The binder covers a largely nonpolar surface on a glycosyltransferase family 25 protein from an unclassified Mesorhizobium, spanning a strand, nearby helices and a loop. All structures and outcomes here are computed; none comes from measurement.

Target sequence: MFPNHVFSRICHVKVGYEDRERHIVKEFSQRGVPVDWFVDHDVPDLSEADRQSRLKRAEISLARKHIGIWDDFLRTEKQFCLVFEDDVFLSPNFVTRLNDCIRELTAERQAVVYWETAVITTHPG

Starting 64-residue minibinder: EGAKASLVAKLDGRLYAAPLYDDPEDDTVRLDLSRRAFIILGEDYVDIYYRDDNGERRSVRFEL

Structure prediction before any mutation:
């Protein structure tokens, strides 16, 4: 039972990685995890400014994919987002383990609120 | 061995994230809260706040 409050996306390179697509579809269906691809911001799609960056182009591509997924996530009513790379393998009981991780993150979220408050206080806006 | 997944939560229109490590051979999934990050998405930027390996607060800005 994949949790209803989880938005999930898979960072995927849309050209040249068809074996990864087949792997993901099989792996995720066996564990009951939805397959929702995110294919924007591949290396060829990067701007010229990004291509001149000191960072490796693949790292920039992955960073922009994450940002894009986070932006999409914020537009939904979902409370959690699960981001995958497209070469992931899933534990047999992934969904059960995921729910445990969600409980852990929920408990730690209060500590993050206090951390954020301290950051805001030390960096007045 | 880097994480191939992450779990993100909403916090008042901002994001709180941590790497998620999946080990299929051990049937384990663990959340690495020591590498948690606080993320602010602006219109033209993304700010990421985290702690480095020495425990010091760091931030980085990505321009959109």
């Amino acid at each position: 039972m994949f949790p209803n409050h989880v938005f999930s996306r898979i960072c995927h390179v849309k050209v040249g990685y068809e074996d990864r697509e087949r792997h993901i579809v099989k792996e995720f269906s066996q564990r009951g995890v939805p397959v929702d691809w995110f294919v924007d911001h591949d290396v060829p799609d990067l701007s010229e400014a990004d291509r001149q960056s000191r960072l490796k182009r693949a790292e920039i591509s992955l960073a922009r994919k994450h940002i894009g997924i986070w932006d999409d996530f914020l537009r939904t009513e979902k409370q959690f987002c699960l981001v995958f790379e497209d070469d992931v393998f899933l534990s047999p009981n992934f969904v059960t383990r995921l729910n445990d991780c969600i409980r852990e993150l929920t408990a730690e979220r209060q500590a993050v609120v206090y951390w954020e408050t301290a950051v805001i206080t030390t960096h007045p806006g | 061995e880097g994480a191939k997944a992450s779990l993100v939560a909403k916090l008042d229109g901002r994001l709180y994230a941590a790497p998620l490590y999946d080990d299929p051979e051990d049937d384990t999934v663990r959340l690495d809260l020591s590498r948690r990050a606080f993320i602010i998405l602006g219109e033209d930027y993304v700010d990421i706040y985290y702690r480095d390996d020495n425990g010091e607060r760091r931030s980085v800005r990505f321009e959109l």

The binder's first strand pairs with the target's through backbone hydrogen bonds to C81, V83 and E85. Each step makes substitutions in the binder and is compared with the incumbent, the best design so far.

Step 1. How does D22Q/Y49F fare against the starting design?

Prediction: About equally. Binder D22 hydrogen-bonds to target S91; the longer, neutral glutamine bonds to the backbone of both F89 and S91, still beside L90 and F94. Binder F49 meets target V119 more fully than tyrosine does, with no net benefit.

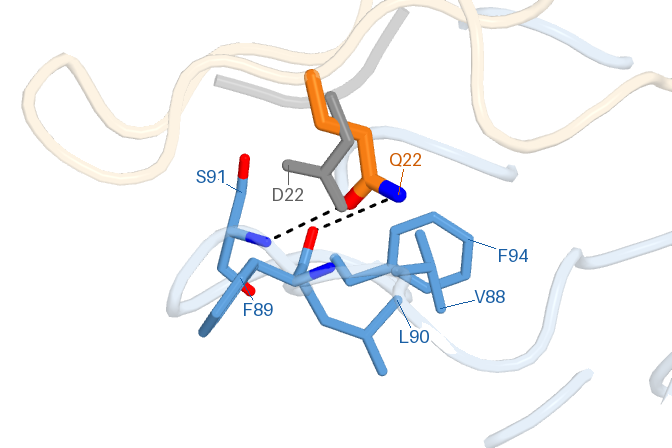
D22Q near target F89, L90, S91 and F94, with the old side chain gray, the new one orange and target residues blue. Only one of the repeated predictions is pictured each time, with dashes for its possible hydrogen bonds; the text counts only contacts that most of the models share.

Step 2. Would L7E/D23M bind more weakly or more strongly than the incumbent?

Prediction: Much more weakly, most likely, and the variant cannot be placed reliably. Binder L7 sits on the pairing strand among target L82, C101, I102 and L105. Burying a charge there is the probable cost, since binder D23 bonds to target S91 only through its backbone.

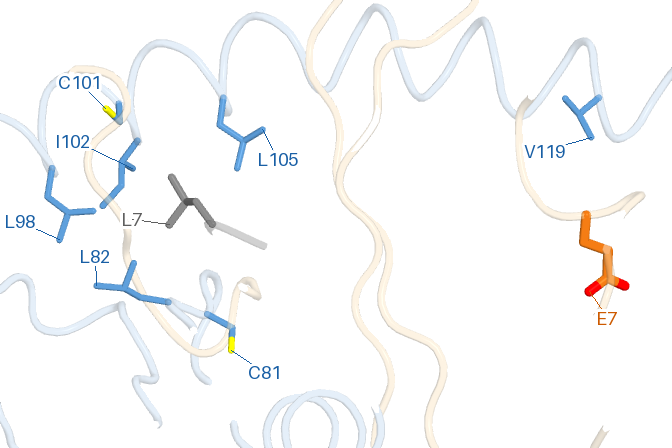
L7E laid onto the incumbent's pose, near target L82, C101, I102 and L105.

Step 3. Does binding rise after R14V/L41F?

Prediction: Yes, it rises. On the binder's fourth strand, F41 keeps leucine's contacts with target W70, D71 and L74 and adds I67. The broader ring may cover this helix better, though its effect is not isolated. Binder V14 gives up arginine's salt bridge to target E116, which thus seems dispensable. This variant becomes the incumbent.

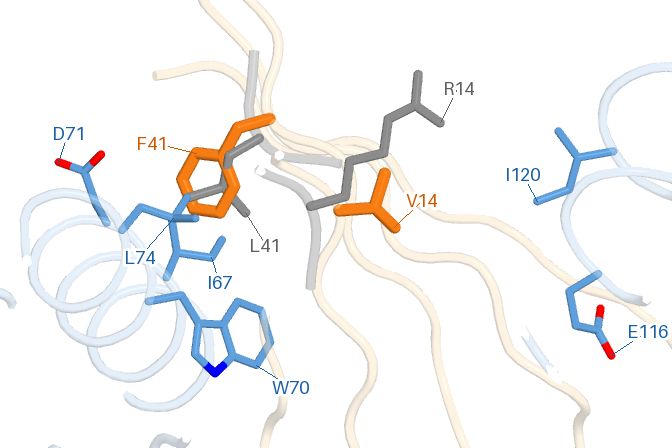
L41F and R14V, with target I67, W70, D71, L74 and E116.

Step 4. How does G13F/Y16H/L33F compare with the incumbent?

Prediction: It fares far worse, with no trustworthy bound arrangement. In the incumbent, binder Y16 rests on target L105 and V112, L33 meets E108, and G13 makes no lasting contact. Histidine may suit the nonpolar patch poorly, or the binder's loop may need glycine's flexibility; the causes cannot be separated.

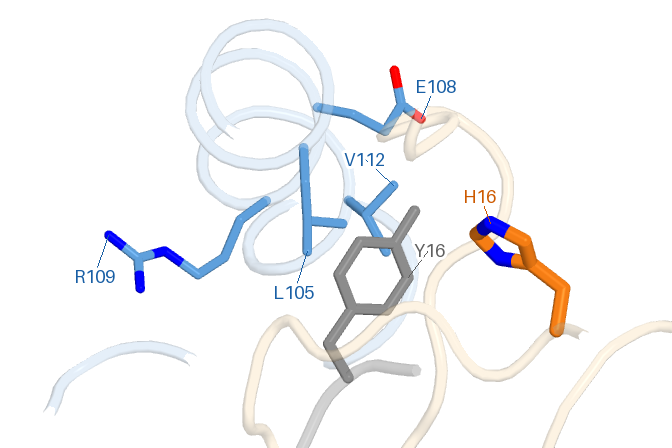
Y16H laid onto the incumbent's pose, near target L105, E108, R109 and V112.

Step 5. Would L31I/R36S weaken or strengthen binding?

Prediction: Probably neither. Binder I31 keeps leucine's contacts with target C101 and L105 and adds E104, a conservative exchange. The short S36 loses arginine's contact with target V112 at no evident net cost.

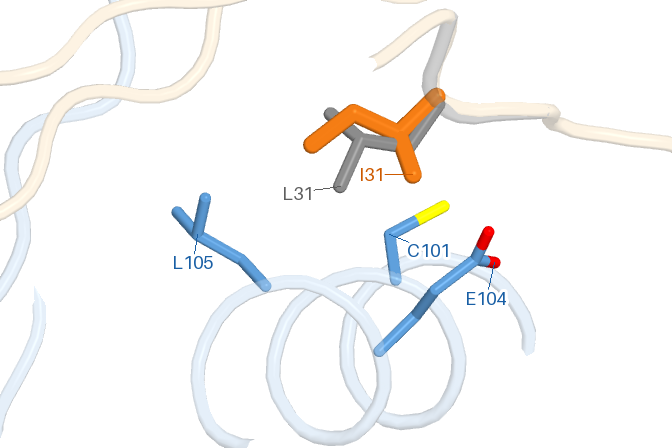
L31I beside target C101, E104 and L105.

Step 6. Is binding any higher with A18I/L33F/E63R?

Prediction: Yes. Binder F33 reaches from its loop to target E104 and L105, where leucine meets E108, and I18 grazes L105, which alanine does not steadily reach. More nonpolar cover on this helix is a plausible reason. Binder R63 keeps the existing backbone bond to target R64. All three are carried forward, and L33F now looks an unlikely sole cause of the drop in step 4.

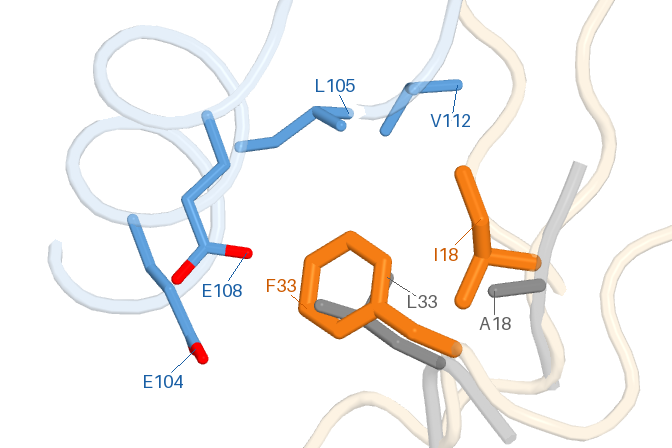
L33F and A18I near target E104, L105 and E108.

Step 7. How does L11I/V29N/F38P fare?

Prediction: Far worse than the incumbent. Binder V29 lies against target F94, R97 and C101; asparagine trades all three for a hydrogen bond to S91, probably a poor exchange. Binder P38 still meets target E116, but proline may disrupt its own strand. Binder I11 adds target V112 to leucine's R109 and V113.

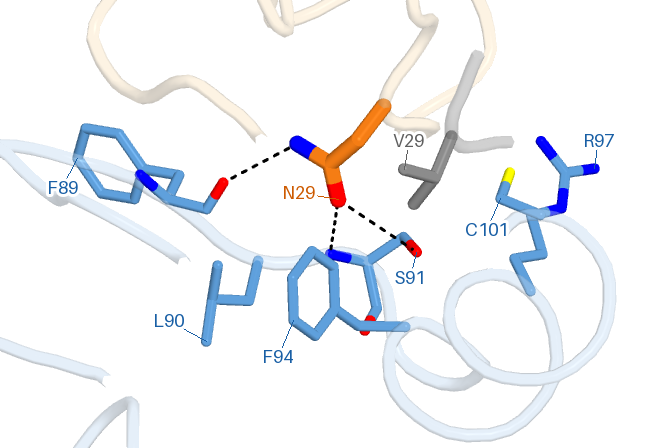
V29N with target S91, F94, R97 and C101.

Step 8. Would D27M/T28N/R57M bind more weakly or more strongly?

Prediction: More weakly, most likely. Binder D27 hydrogen-bonds to target N93 and forms a salt bridge with R97; methionine only leans on P92 and N93. Binder N28 loses threonine's backbone bond to target S91, and M57 only brushes V119, which arginine contacts. The combined loosening may explain the decline.

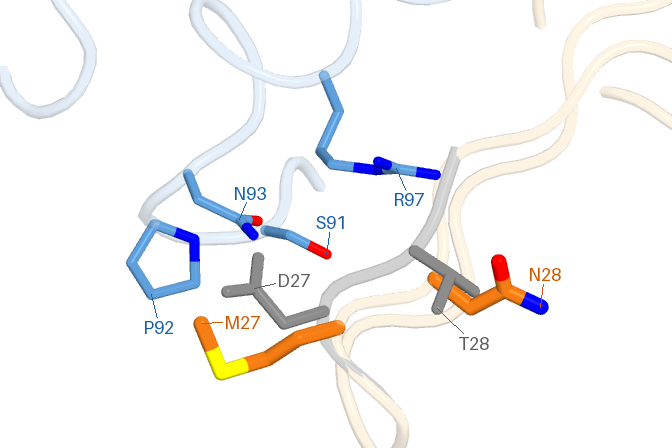
D27M and T28N near target S91, P92, N93 and R97.

Step 9. Does binding rise with A3P/D22I/F38V?

Prediction: Yes, it does. Binder I22 drops aspartate's hydrogen bonds but stays against target L90, S91 and F94, while binder L20 gains contact with F94 and C101. An uncharged side chain may sit more easily on this patch, though the credit is shared. Binder P3, like alanine, skims target E85, and V38 loses phenylalanine's contact with E116. This is the new incumbent.

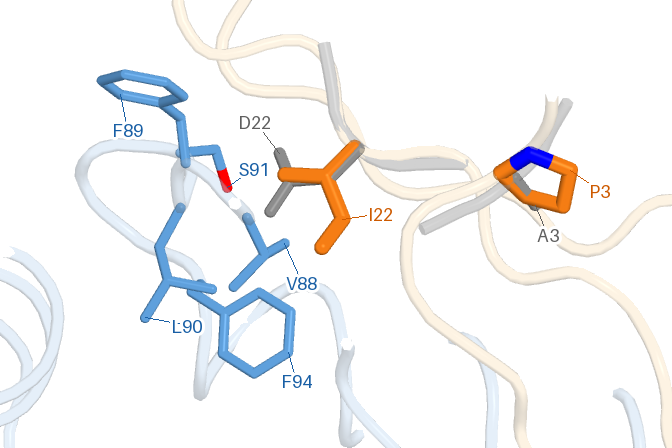
D22I and A3P, with target F89, L90, S91 and F94.

Step 10. How does L11I/L20K/R36M measure up to the incumbent?

Prediction: It fares far worse. Binder K20 loses leucine's hold on target F94 and C101, and neighbouring I22 slips from L90 and S91, suggesting that charge suits this patch badly. Gains elsewhere do not compensate: binder I11 newly reaches target R109, V112 and V113, and M36 meets V112, W115 and E116.

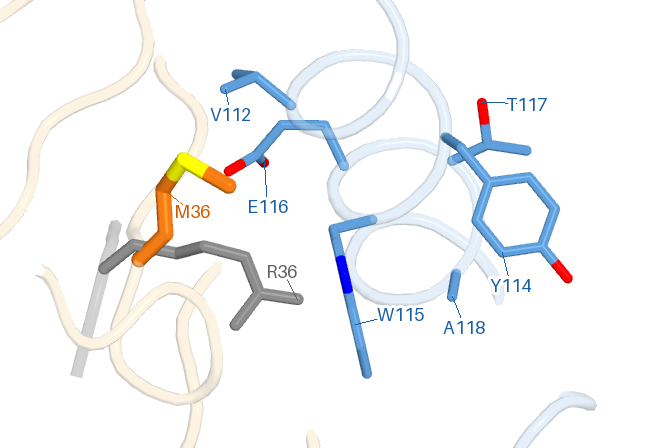
R36M near target V112, W115 and E116.

Step 11. Would L7Y/I22L/R63F be a weaker binder or a stronger one?

Prediction: Probably neither; roughly equal. Binder Y7 keeps leucine's contacts with target L82, I102 and L105 and adds F80, so this site apparently has room for a ring. Binder L22 still covers target L90 and F94, and F63 retains the backbone bond to R64.

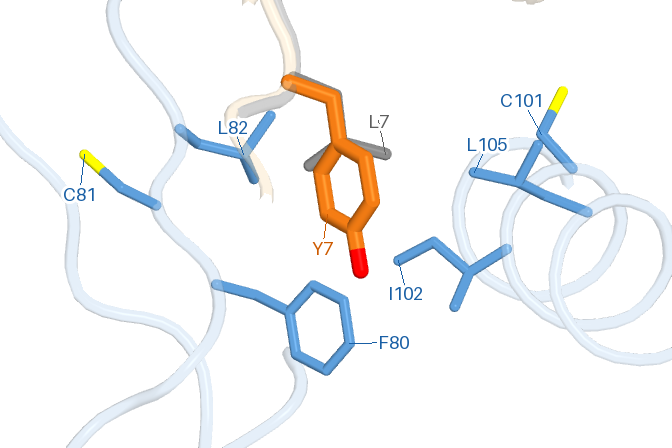
L7Y among target F80, L82, I102 and L105.

Step 12. Does F41R/R63P raise binding?

Prediction: No, it stays about flat. Binder R41 gives up phenylalanine's contacts with target I67 and W70 but keeps L74 and forms a salt bridge with D71, which may offset the loss. Even proline at binder position 63 preserves the backbone bond to target R64.

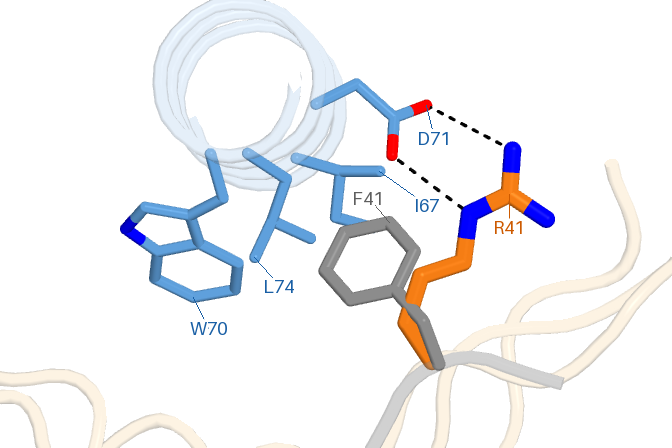
F41R beside target I67, W70, D71 and L74.

Step 13. How does A9D/L20H fare against the incumbent?

Prediction: Far worse, and the binder shifts on the target. Binder D9 keeps alanine's contacts with target F80 and L105, adding a hydrogen bond to Q79 and a salt bridge with R109. However, binder H20 loses target F94 and C101, and I22 comes away from L90, S91 and F94. The resemblance to step 10 points to position 20.

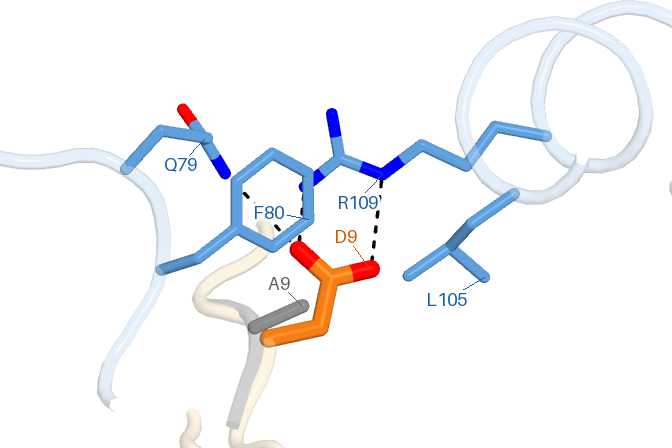
A9D with target Q79, F80, L105 and R109.

Step 14. Would I22S/F41R/Y49F bind more weakly or more strongly?

Prediction: About the same, most likely. Binder S22 still touches target L90 and F94 and hydrogen-bonds to the S91 backbone, so a small polar residue can apparently replace isoleucine. Binder R41 again pairs with target D71, and F49 picks up H123.

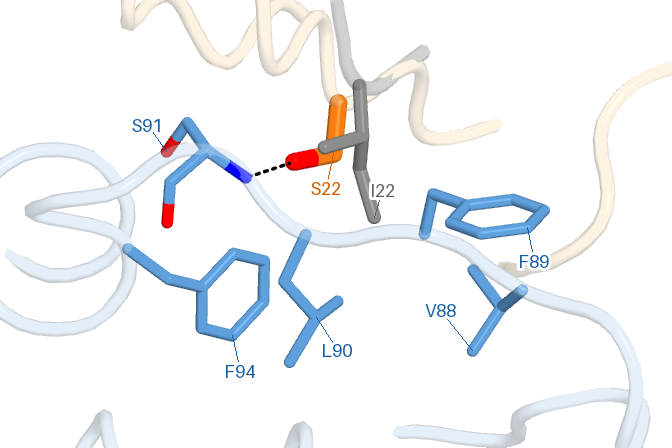
I22S near target L90, S91 and F94.

Step 15. Does binding rise after L20M/P24N?

Prediction: No, it holds roughly level. Binder M20 stays on target F94 and exchanges C101 for L82; unlike lysine or histidine, it seems to preserve the nonpolar fit. In the binder's loop, N24 replaces proline's contacts with target F89 and L90 with a hydrogen bond to the L90 backbone.

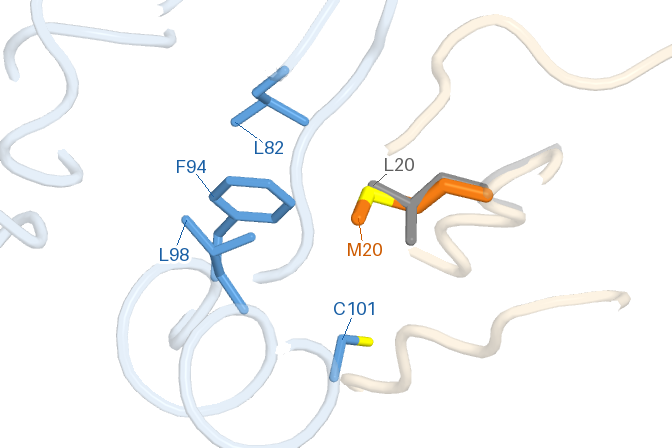
L20M among target L82, F94 and C101.

Step 16. How does P24A/D27L compare with the incumbent?

Prediction: It fares about equally. Binder A24 only brushes the target loop that proline rests on. Binder L27 loses the salt bridge to target R97 but keeps contact with P92 and a backbone bond to N93. Losing that bridge is therefore unlikely to explain step 8 by itself.

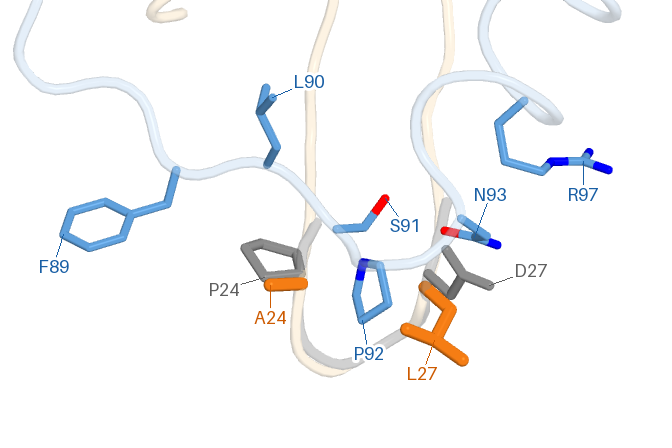
D27L and P24A near target L90, P92, N93 and R97.

Step 17. Would A9E/I39V/L64E weaken or strengthen binding?

Prediction: Probably neither. Binder E9 stays against target F80 and L105 and forms a salt bridge with R109. This tolerance of an acid further implicates L20H in step 13. Binder V39 keeps isoleucine's contact with target W70, and the terminal E64 loses only glancing contacts.

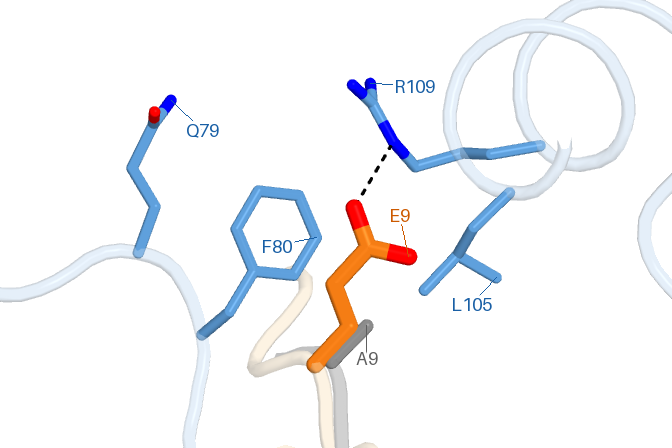
A9E beside target F80, L105 and R109.

Step 18. Is binding any higher with P3A/A9F/R36I?

Prediction: No, it stays about flat. Binder F9 extends beyond alanine's partners to target R109, V112 and V113. Binder I36 gains target V112 and E116, while A3 skims E85 as proline does. The contacts do not explain why this wider coverage brings no benefit.

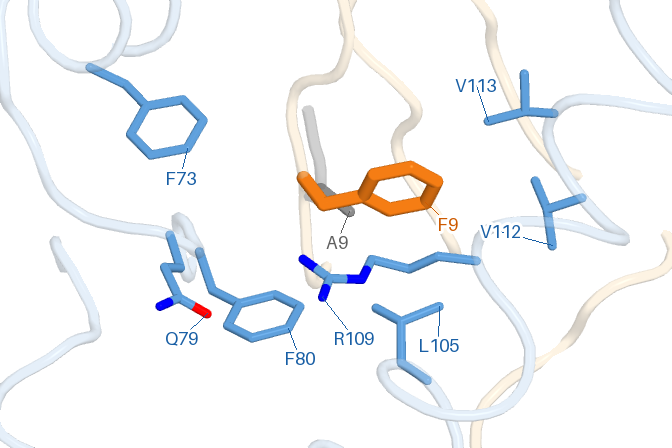
A9F with target F80, L105, R109, V112 and V113.

Step 19. How does L11V/L20M/R36Y fare?

Prediction: About as well as the incumbent. Binder M20 again fits the nonpolar patch, keeping target F94 and C101 and adding L82. Binder V11 gains target R109 and V113. Where arginine only grazes target Y114, binder Y36 lies against W115 and hydrogen-bonds to E116, again without a net gain.

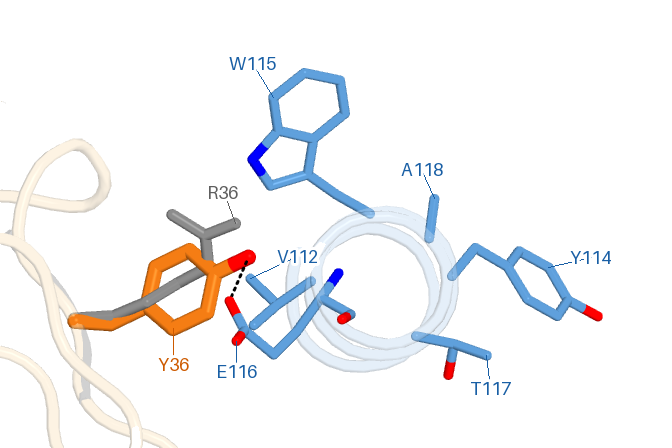
R36Y near target Y114, W115 and E116.

The best design overall comes from step 9 and carries A3P/R14V/A18I/D22I/L33F/F38V/L41F/E63R. It is predicted to bind far better than the starting design, with a confidently modelled interface.

Its sequence: EGPKASLVAKLDGVLYAIPLYIDPEDDTVRLDFSRRAVIIFGEDYVDIYYRDDNGERRSVRFRL

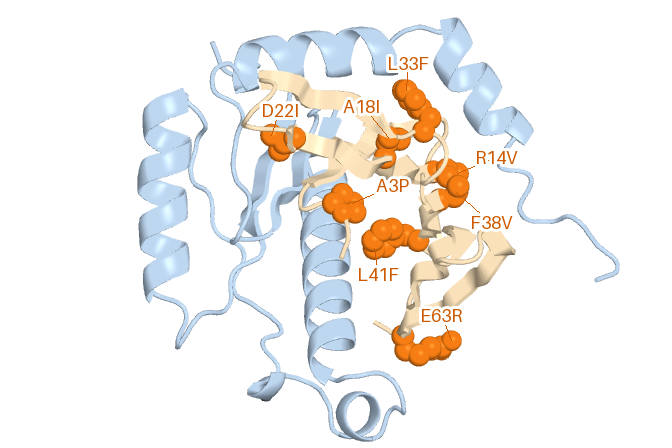
The whole final complex, with the target pale blue, the binder pale orange and side chains that differ from the start as orange spheres.

The predictions favor a binder that pairs with the target's strand through the backbone of binder residues 4, 6 and 8, then covers the adjoining surfaces with nonpolar side chains. Binder position 7 suits leucine or tyrosine against target L82, I102 and L105. Position 20 suits leucine or methionine, and position 29 valine, both against target F94 and C101. Binder I18 and F33 arrive together in a predicted gain and cover target L105.

The edges allow more choice. Binder position 22 takes isoleucine, leucine or serine beside target L90 and F94. Position 41 takes phenylalanine across target I67, W70 and L74, or arginine paired with D71. Position 9 accepts alanine, glutamate or phenylalanine, and position 63 bonds through its backbone with every side chain tried. Extra contacts around target R109 to E116 bring no clear predicted reward.

The predictions argue chiefly against glutamate at binder position 7, lysine or histidine at 20, and asparagine at 29. Proline at 38, isoleucine at 11 and the G13F/Y16H pair also appear only in much poorer variants. Each comes with other substitutions, so these cautions remain inferences, best supported at position 20.